# Computed mutations of an antibody Fv against a Streptomyces DUF1508 domain-containing protein

## Starting design and its placement

The starting design was an antibody Fv, a paired heavy and light variable domain, directed at a DUF1508 domain-containing protein from Streptomyces. Every structure and every change in binding described here was computed, not measured. Residues are numbered sequentially along each chain shown.

Target sequence: MTVTKDVDGADGGERPDTSGARCRIDVDADGAYSWRVVAQNGRVVAVSARPYGEYGHCRSAFETLCRDHAELAGAVQHTAGGNGWMWLLRDAAGGVVAVSARPYERHSTCRAAWQRFRALLTDMVEVTGSCP

Starting design: VH: DVQLQESGPSLVKPSQTLSLTCSVTGDSVTSDEWSWIRKFPGNRLEYMGYVDEDGDIAYNPSLKSRISITRDTSKNQYYLDLNSVTTEDTATYYCANDIKGYWGQGTLVTVSA VL: DIVLTQSPATLSVTPGNSVSLSCRASQSVRFFLHWYQQKSHESPRLLIKFANERESGIPSRFSGSGSGTDFTLSINSVETEDFGMYFCQQSSGLTKTFGGGTKLEIK

Folding the sequences together gives this model.
């Protein structure tokens, strides 16, 4: 009953596949940090568009996304080398900050996935008061 | 717990359609991606395709001309049809939810005259 | 199609020793690379997802590393129940593919 579980504090926590959506920050062998959003069903739905040199920068970038996502421009576009669709979010300077974790066969499915991702971000902020 | 169970014929003649059913209990076919995967003699695995939570399908390009994956949400089942089979389609067929690590026990389908 | 090449095809090891299994992708799959174990007459068992995330219930002697095109499954202090086939699988593309497998066998 401590720092690690507000709901079991917090939530039952025994069903990883049914856990609410969350952000994970990982580092690769080159020291580059990236974030990913893992949906309730355990699938990765979104990833950071760029690497970060420090954990704190990566976390701050994700927290900024959660706070500001309604103001970012979303787009659905063809993948560069494939016959699929991907969504992306751009900041005001035109830089891509987030992308879908996978391509989609249909534009409509990709657009629905983007809409679901924005709903996830809203829920994550609402539940935690800030992004994890 | 989630359980997957394959059912269908164990023997199919060349040029016929192989039809398999996966019955899912403990989860909904509309809540996740559900896959068909097969294992050939010689221990080679091939990902055949999947149906996602929205009912959208992706197929292995090598099979796209003769494969169909469908689902029936009222029965909580999804299906594989593989047309125009040859002896090279002899394999153990699995239904699976790969990211959650749930697999059926597999069903051997032999294609032989 | 994204081709996954696993090496070696067969790896003989004395229990208690450690091994590394390689999976190389023909193009970047970022971290969308997963590892499976399959023993004779069993269904595949997910070990590692997303390059380095150990699935619940998998012993800590299993670990995954890598990103992009080069990935490694490590088994520290191999136990007799670890012998069998190991496959990598990518989920980066619209279609998913498996590697050809590595057979881990007792020396």
């Amino acid at each position: 009953m401590t720092v690690t579980k507000d709901v079991d504090g917090a939530d039952g926590g025994e069903r990883p596949d049914t856990s609410g959506a969350r952000c994970r920050i990982d580092v690769d062998a080159d020291g580059a940090y990236s974030w990913r959003v893992v949906a309730q069903n355990g699938r990765v739905v979104a990833v950071s568009a760029r690497p970060y040199g420090e954990y704190g920068h990566c976390r701050s970038a994700f927290e900024t996304l959660c706070r500001d996502h309604a103001e970012l421009a979303g787009a659905v576009q063809h993948t560069a080398g494939g016959n699929g669709w991907m969504w992306l979010l751009r900041d005001a300077a035109g830089g891509v900050v987030a992308v879908s974790a996978r391509p989609y066969e249909r534009h409509s499915t990709c657009r629905a996935a983007w809409q679901r991702f924005r709903a996830l971000l809203t829920d994550m902020v609402e539940v935690t008061g800030s992004c994890p | 717990d989630v359980q997957l169970q394959e059912s269908g014929p164990s023997l199919v003649k060349p040029s016929q359609t192989l039809s398999l059913t996966c019955s899912v209990t403990g989860d909904s076919v509309t809540s996740d991606e559900w896959s068909w995967i097969r294992k050939f003699p010689g221990n080679r695995l091939e990902y055949m395709g999947y149906v996602d939570e929205d009912g959208d399908i992706a197929y292995n390009p090598s099979l796209k001309s003769r494969i169909s994956i469908t689902r029936d949400t009222s029965k909580n089942q999804y299906y594989l049809d593989l047309n125009s089979v040859t002896t090279e389609d002899t394999a153990t067929y699995y239904c699976a939810n790969d990211i959650k690590g749930y697999w059926g026990q597999g069903t051997l389908v032999t294609v032989s005259a | 199609d994204i081709v996954l090449t696993q090496s070696p095809a067969t790896l003989s090891v004395t229990p208690g020793n450690s091994v590394s299994l390689s999976c190389r992708a023909s193009q970047s799959v970022r971290f969308f690379l997963h590892w499976y174990q399959q023993k004779s007459h069993e269904s595949p068992r997910l070990l590692i997802k997303f390059a380095n995330e150990r699935e619940s219930g998998i012993p800590s002697r299993f670990s995954g590393s890598g990103s992009g095109t080069d990935f490694t499954l490590s088994i520290n202090s191999v136990e007799t129940e670890d012998f069998g086939m190991y496959f990598c699988q990518q989920s980066s593309g619209l279609t998913k593919t498996f590697g050809g497998g590595t057979k881990l066998e007792i020396k």

The modelled site on the target was rich in arginine. Heavy-chain acids faced it: Asp32 and Glu33 in CDR-H1 paired with target Arg43, Glu33 and Asp52 with target Arg102, Asp54 with target Arg116, and Asp56 with target Arg106. In CDR-H3, Asp98 also paired with target Arg43, and Ile99 packed against it. The light chain covered a greasier patch. Its Phe31, Phe32 and Phe50 lay on target Val44, with Phe31 also reaching target Arg36 and Val47, while Leu94 packed on target Pro103, Tyr104 and Glu105. Light Glu53 formed a salt bridge with target Arg24.

Mutations were tried in sequence, each on the best design so far, called the parent sequence.

## Trial 1: heavy E33W, Y50W, E53S and Y102K

These four mutations spanned all three heavy-chain CDRs. Scoring of the combination against the target placed it below the parent sequence in predicted binding. Glu33 had packed on target Arg43 and formed salt bridges with target Arg43 and Arg102. Tyr50 and Glu53 had made only marginal contacts, and Tyr102 none that lasted. The variant had no reliable modelled placement, so its new contacts are unknown. The bulk of tryptophan at position 33 may have been hard to fit, though the four changes were not separated.

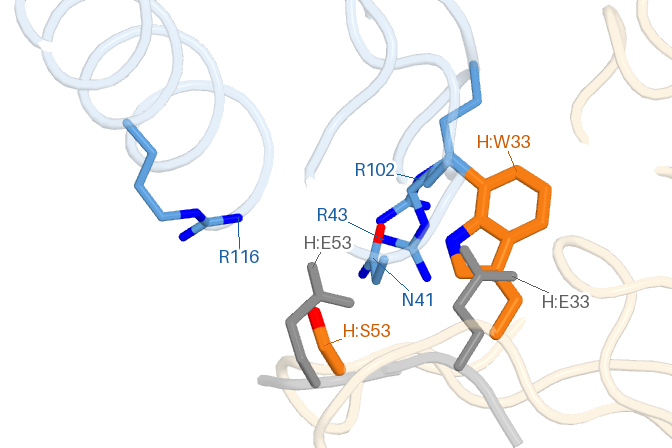
Heavy E33W and E53S near target Asn41, Arg43, Arg102 and Arg116, with the old side chains in gray, the new ones in orange and the target in blue. In every panel, a dashed line is a polar contact in that particular model; only those that persist from model to model count as bonds in the text.

## Trial 2: heavy D56Y with light R30H, F31E and F50E

One CDR-H2 mutation was joined by three in light CDR-L1 and CDR-L2. With all four in place, the binder's affinity for the target was predicted to fall. Heavy Asp56 had paired with target Arg106 and hydrogen-bonded to target Thr109. Light Arg30 had hydrogen-bonded to the backbone of target Ala101, and both phenylalanines had packed on target Val44. No trustworthy pose emerged for the variant. Placing charged glutamates where phenylalanines had met valine probably hurt, but the shares of blame remain unknown.

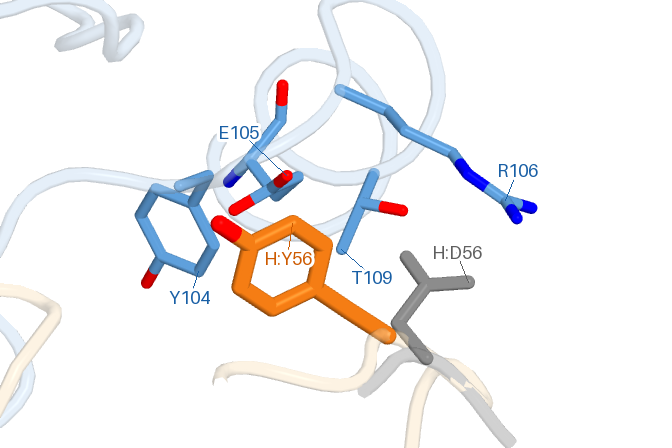
Heavy D56Y laid onto the parent's pose, near target Tyr104, Glu105, Arg106 and Thr109.

## Trial 3: heavy D54I and D56L with light F31Y and L94G

Two CDR-H2 acids became aliphatic, while CDR-L1 and CDR-L3 each took one mutation. The predicted effect on binding was negative. In the parent sequence, heavy Asp54 and Asp56 had formed salt bridges with target Arg116 and Arg106. Light Phe31 had packed on target Arg36, Val44 and Val47, and light Leu94 on target Pro103, Tyr104 and Glu105. The model gave no dependable position for the new side chains. Isoleucine and leucine cannot form salt bridges with arginine, a likely contributor among four simultaneous changes.

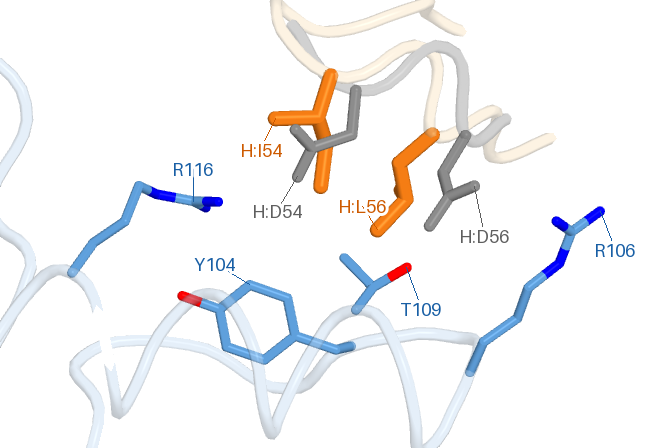
Heavy D54I and D56L laid onto the parent's pose, near target Tyr104, Arg106, Thr109 and Arg116.

## Trial 4: heavy D52N, D54T and D56R with light L94R

Three CDR-H2 acids were replaced together with a CDR-L3 leucine. When evaluated, this binder was predicted to bind more weakly than the parent sequence. Heavy Asp52, Asp54 and Asp56 had paired with target Arg102, Arg116 and Arg106 respectively, and light Leu94 had packed on target Pro103, Tyr104 and Glu105. The variant's placement was too uncertain to read contacts from. Removing three negative charges and adding two positive ones probably suited this arginine-rich surface poorly, although no single mutation was isolated.

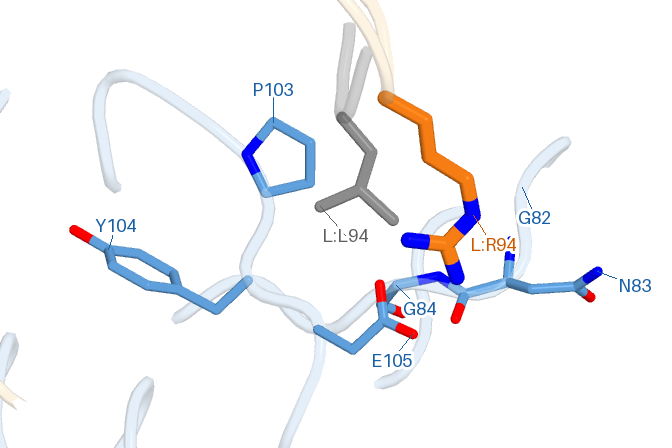
Light L94R laid onto the parent's pose, near target Gly82, Asn83, Gly84, Pro103, Tyr104 and Glu105.

## Trial 5: light S92R

This single mutation was in CDR-L3. Scoring of S92R against the target placed it far above the parent sequence in predicted binding, and it was carried forward. Ser92 had only grazed target Pro103. The Arg92 side chain instead hydrogen-bonded to the backbone of target Ser100 and Ala101. Nearby, light Arg30 gained packing on target Val47 and a side-chain hydrogen bond to the backbone of target Ser48. The longer, polar arginine probably helped by reaching backbone that serine had not.

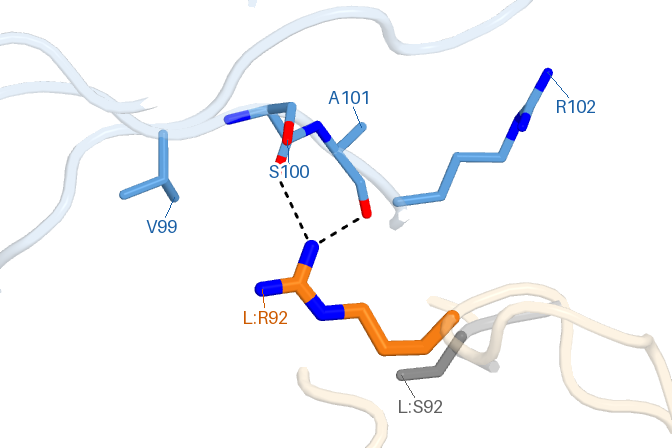
Light S92R near target Val99, Ser100, Ala101 and Arg102.

## Trial 6: light R92E

The newly installed CDR-L3 arginine was replaced by glutamate. With R92E, the binder's affinity for the target was predicted to fall steeply, and the parent sequence kept Arg92. That arginine's side chain had hydrogen-bonded to the backbone of target Ser100 and Ala101. Glu92 had no well-defined modelled position, so its contacts cannot be compared directly. Glutamate is shorter and oppositely charged, and it probably could not replace those bonds.

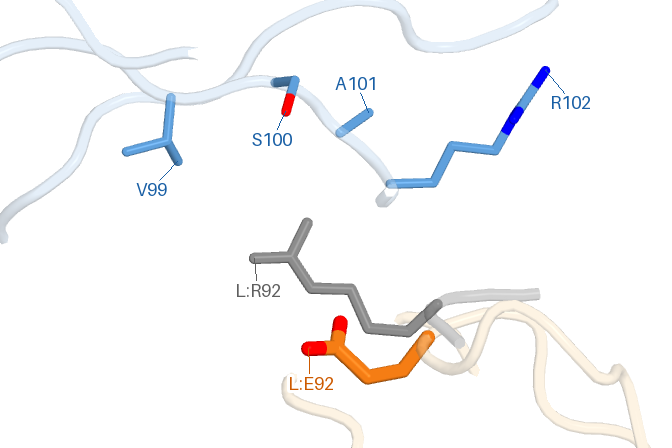
Light R92E laid onto the parent's pose, near target Val99, Ser100, Ala101 and Arg102.

## Trial 7: light F31S

This CDR-L1 mutation was tested alone. The predicted effect of F31S on binding was strongly negative, and Phe31 was retained. Phe31 had packed on target Arg36, Val44 and Val47, whereas Ser31 kept no lasting contact with the target. Light Phe50 gained packing on target Arg36, but this evidently did not compensate in the prediction. Serine is small and polar, and the loss of hydrophobic packing is the likely reason.

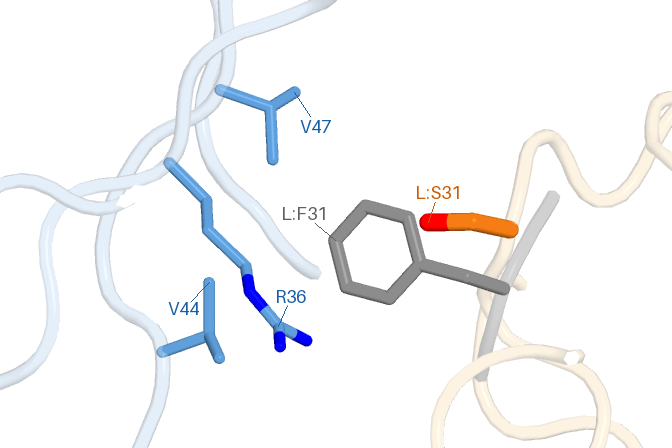
Light F31S near target Arg36, Val44 and Val47.

## Trial 8: heavy E33I, G55D and D56E with light R92S

Three heavy-chain mutations accompanied the return of light position 92 to serine. When evaluated, this binder was predicted to bind more strongly than the parent sequence, and all four changes were carried forward. Ile33 lost the salt bridges of Glu33 to target Arg43 and Arg102 but packed on Arg102. Asp55 just brushed target Arg106. Glu56 kept the hydrogen bond to target Thr109, paired with target Arg102, packed on target Tyr104, Glu105, Arg106 and Thr109, and hydrogen-bonded through its side chain to the backbone of Glu105 and Arg106. Light Ser92 gave up arginine's bonds to target Ser100 and Ala101. The pose also shifted. Glutamate's extra length probably helped at position 56, but the individual contributions were not resolved.

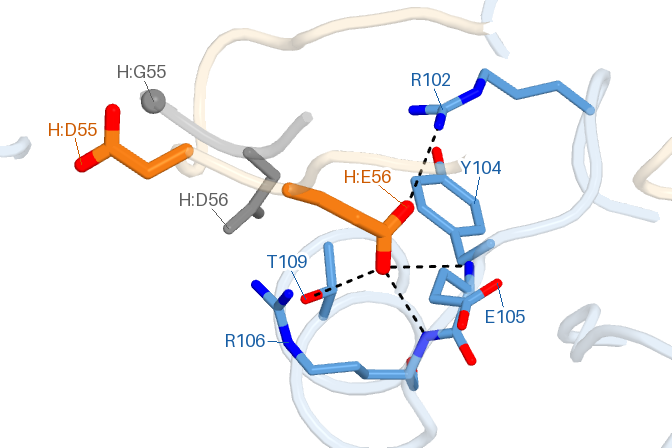
Heavy G55D and D56E near target Arg102, Tyr104, Glu105, Arg106 and Thr109.

## Trial 9: heavy I57R and A58E with light A51Y and N52Y

Two CDR-H2 mutations were combined with two in CDR-L2. Scoring of the combination against the target placed it below the parent sequence in predicted binding. Heavy Arg57 found no stable contact. Heavy Glu58 gained a salt bridge with target Arg102 but sat near target Glu105, on which Ala58 had packed. Light Tyr51 made slight contact with target Val27 and Asp28. Light Tyr52 exchanged the hydrogen bonds of Asn52 to target Ser34 and Arg36 for others to target Arg24 and Asp26. The pose moved, and heavy Glu56 switched its salt bridge from target Arg102 to Arg106. Repulsion between the two glutamates may have contributed; the gains and losses offer no complete explanation.

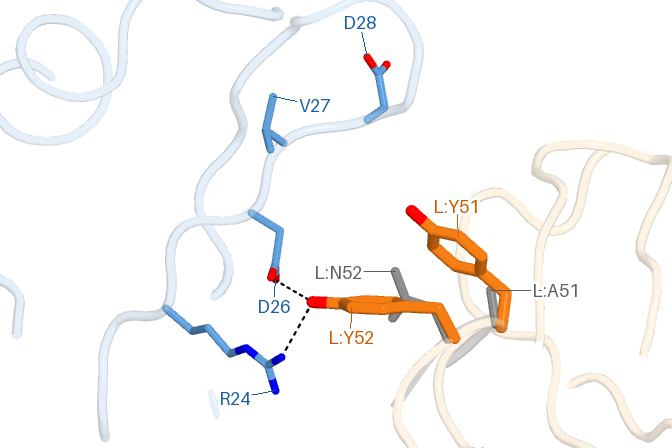
Light A51Y and N52Y near target Arg24, Asp26, Val27 and Asp28, with the parent laid onto the new pose.

## Trial 10: heavy E53D with light F50V

Each CDR2 received one mutation that trimmed a side chain. With both in place, the binder's affinity for the target was predicted to rise, and both were carried forward. Heavy Asp53 kept the salt bridge of Glu53 to target Arg43 and added a hydrogen bond to target Asn41. Light Val50 only skimmed target Arg24, Arg36 and Val44, where Phe50 had packed on Val44, Val47 and Ala101. In the shifted pose, heavy Asp52 and Asp54 also paired with target Arg43, while heavy Asp32 no longer did. The denser negative charge around Arg43 is a plausible reason, although the pair was not separated.

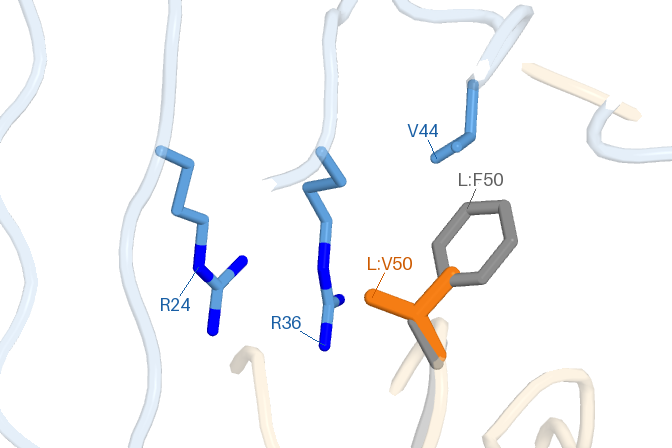
Light F50V near target Arg24, Arg36 and Val44, with the parent laid onto the new pose.

## Trial 11: heavy D53S and A58G

Both mutations were in CDR-H2. The predicted effect on binding was strongly negative, and the parent sequence stood. Asp53 had hydrogen-bonded to target Asn41 and formed a salt bridge with target Arg43, while Ala58 had made only a fleeting contact with target Glu105. The variant could not be placed with confidence. Serine carries no charge to pair with Arg43, which probably mattered, though A58G was not excluded as a cause.

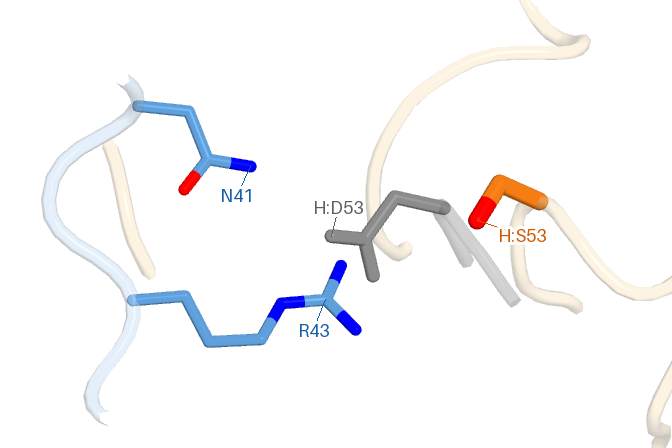
Heavy D53S near target Asn41 and Arg43.

## Trial 12: heavy D53E, D55G and I99P with light V50F

Three heavy-chain mutations were joined by the return of phenylalanine at light position 50. When evaluated, this binder was predicted to bind far more weakly than the parent sequence. Heavy Glu53 paired with target Arg102 instead of Arg43. Gly55 lost the backbone hydrogen bond to target Arg106, and Pro99 lost the packing of Ile99 on target Asn41, Gly42 and Arg43. Light Phe50 regained packing on target Val44, Val47 and Ala101. In the altered pose, heavy Asp52 and Asp54 no longer paired with target Arg43. Weaker charge pairing there probably outweighed the recovered packing, but four changes were mixed.

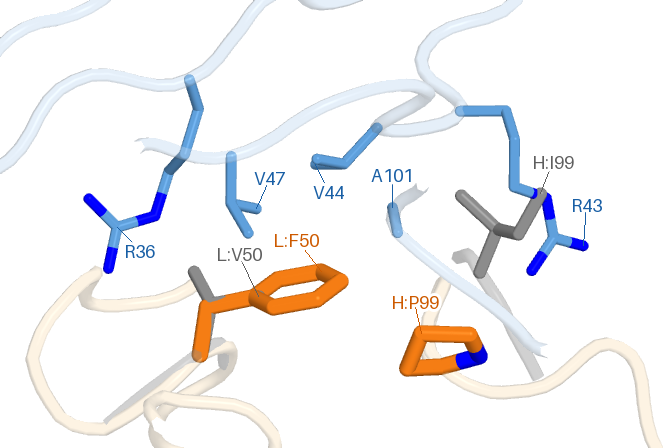
Heavy I99P and light V50F near target Arg36, Arg43, Val44, Val47 and Ala101, with the parent laid onto the new pose.

## Trial 13: heavy D52E and D53N with light G93A and L94I

Two conservative changes in CDR-H2 accompanied two in CDR-L3. Scoring of the combination against the target placed it far below the parent sequence in predicted binding. Heavy Asp52 had paired with target Arg43 and Arg102, and heavy Asp53 with Arg43. Light Leu94 had packed on target Pro103, Tyr104 and Glu105, with Gly93 at the edge of Pro103. No credible pose was obtained. Asparagine's lack of charge is one probable cause, but the contacts cannot apportion the loss.

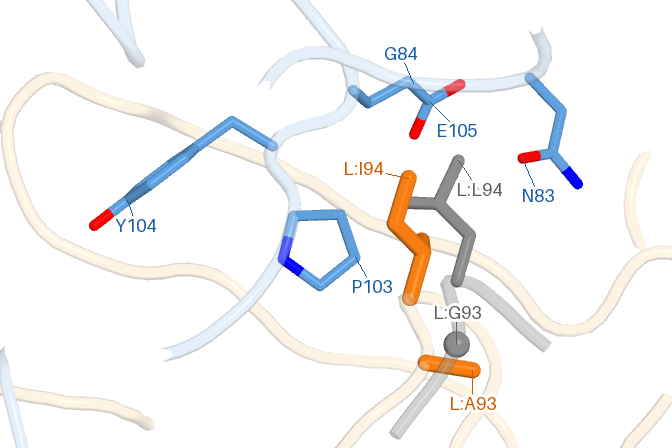
Light G93A and L94I near target Asn83, Gly84, Pro103, Tyr104 and Glu105.

## Trial 14: heavy I33Y

This was a lone CDR-H1 mutation. With I33Y, the binder's affinity for the target was predicted to fall steeply, and Ile33 was kept. Ile33 had packed on target Arg43. Tyr33 had no settled position in the model, so its own contacts are unknown. The larger aromatic side chain may have crowded the site.

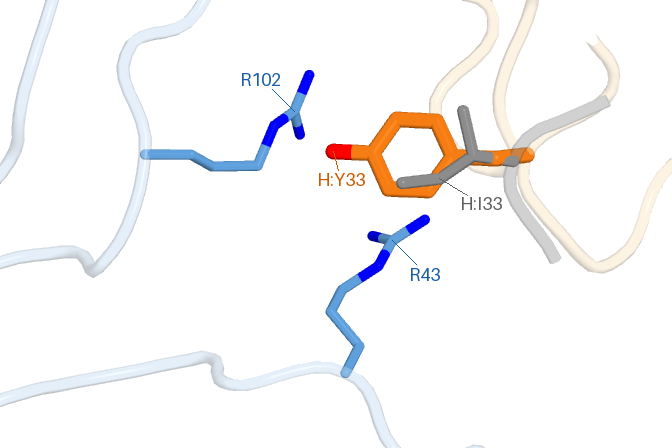
Heavy I33Y near target Arg43 and Arg102.

## Trial 15: heavy A58H

This mutation, also tested alone, was in CDR-H2. The predicted effect of A58H on binding was strongly negative, and Ala58 remained. Ala58 had scarcely met target Glu105, whereas His58 hydrogen-bonded to it. The local contact therefore improved and does not explain the result. The pose shifted, perhaps because histidine needed more room.

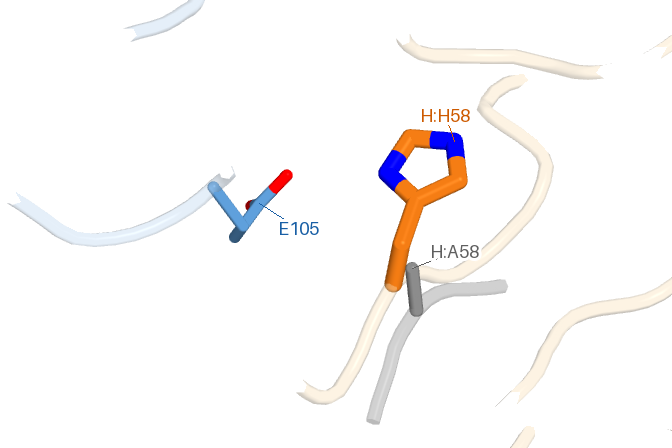
Heavy A58H near target Glu105.

## Trial 16: heavy D53E with light F31Y

One mutation fell in CDR-H2 and one in CDR-L1. When evaluated, this binder was predicted to bind far more weakly than the parent sequence. Heavy Glu53 retained both the hydrogen bond to target Asn41 and the salt bridge with target Arg43. Light Tyr31 still packed on target Arg36 but lost target Val44 and Val47. Heavy Asp54 also lost its salt bridge with Arg43, and heavy Glu56 its hydrogen bond to target Thr109. Tyrosine's polar hydroxyl may have suited the valines poorly, although the two mutations were not tested apart.

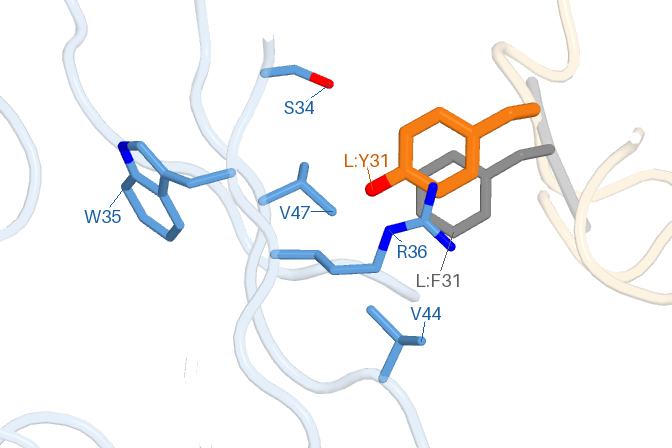
Light F31Y near target Ser34, Trp35, Arg36, Val44 and Val47.

## Trial 17: heavy E56D and I99P

The mutations were in CDR-H2 and CDR-H3. Scoring of the pair against the target placed it far below the parent sequence in predicted binding. Glu56 had paired with target Arg102, packed on target Tyr104, Glu105 and Thr109, and hydrogen-bonded to Thr109 and to the backbone of Glu105 and Arg106. Ile99 had packed on target Asn41, Gly42 and Arg43. The variant yielded no firm pose. The shorter aspartate may not have reached as many partners, but I99P could equally have been responsible.

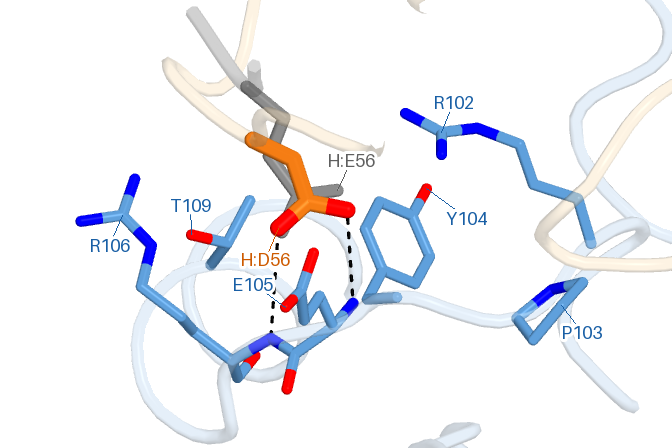
Heavy E56D near target Arg102, Pro103, Tyr104, Glu105, Arg106 and Thr109.

## The best design

The best design was the one from Trial 10, predicted to bind far more strongly than the starting design. It differed by heavy E33I, E53D, G55D and D56E and light F50V; light position 92 was again serine.

Final design: VH: DVQLQESGPSLVKPSQTLSLTCSVTGDSVTSDIWSWIRKFPGNRLEYMGYVDDDDEIAYNPSLKSRISITRDTSKNQYYLDLNSVTTEDTATYYCANDIKGYWGQGTLVTVSA VL: DIVLTQSPATLSVTPGNSVSLSCRASQSVRFFLHWYQQKSHESPRLLIKVANERESGIPSRFSGSGSGTDFTLSINSVETEDFGMYFCQQSSGLTKTFGGGTKLEIK

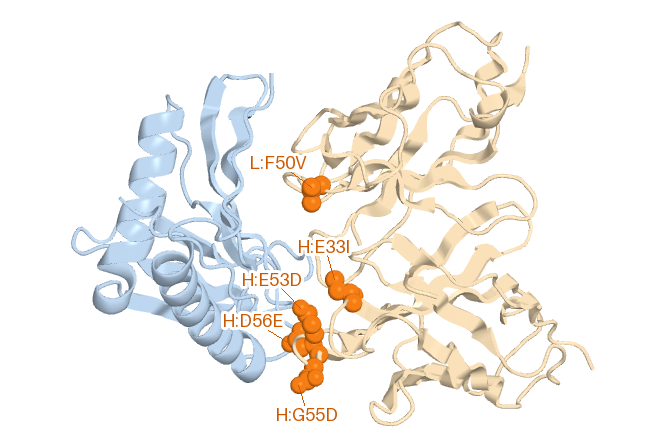
The whole final complex, with the target in pale blue, the binder in pale orange and the side chains that differ from the start as orange spheres.

## What this target wants from a binder

The predictions favor a cluster of short acids in CDR-H2. Heavy Asp52, Asp53 and Asp54 met target Arg43, Arg102 and Arg116, and every later replacement at these positions accompanied a predicted loss, always alongside other mutations. Glutamate is favored at heavy position 56, where it engaged target Arg102 and the stretch from Tyr104 to Thr109.

At heavy position 33, compact isoleucine is favored over aromatic residues: tyrosine failed alone and tryptophan in a group. Alanine is favored at heavy position 58, where histidine alone was predicted to be costly. Heavy Ile99 deserves to be kept, since proline appeared only in losing combinations.

On the light chain, Phe31 is the clearest requirement, packing on target Arg36, Val44 and Val47; serine alone was predicted to be very damaging. Leu94 suits target Pro103 and Tyr104, though its replacements were never isolated. Phe32, packed on target Val44 and Ala101, and Glu53, paired with target Arg24, also carry contacts but were not tested. Position 50 accepted valine within an improved pair. Position 92 remains open: arginine helped greatly in the early pose, glutamate harmed it, and serine returned within a favorable group.

The predictions advise against placing positive charge opposite the target's arginines, acids against its valines, or bulk at heavy positions 33 and 58. A new local contact is not enough if it disturbs the overall pose.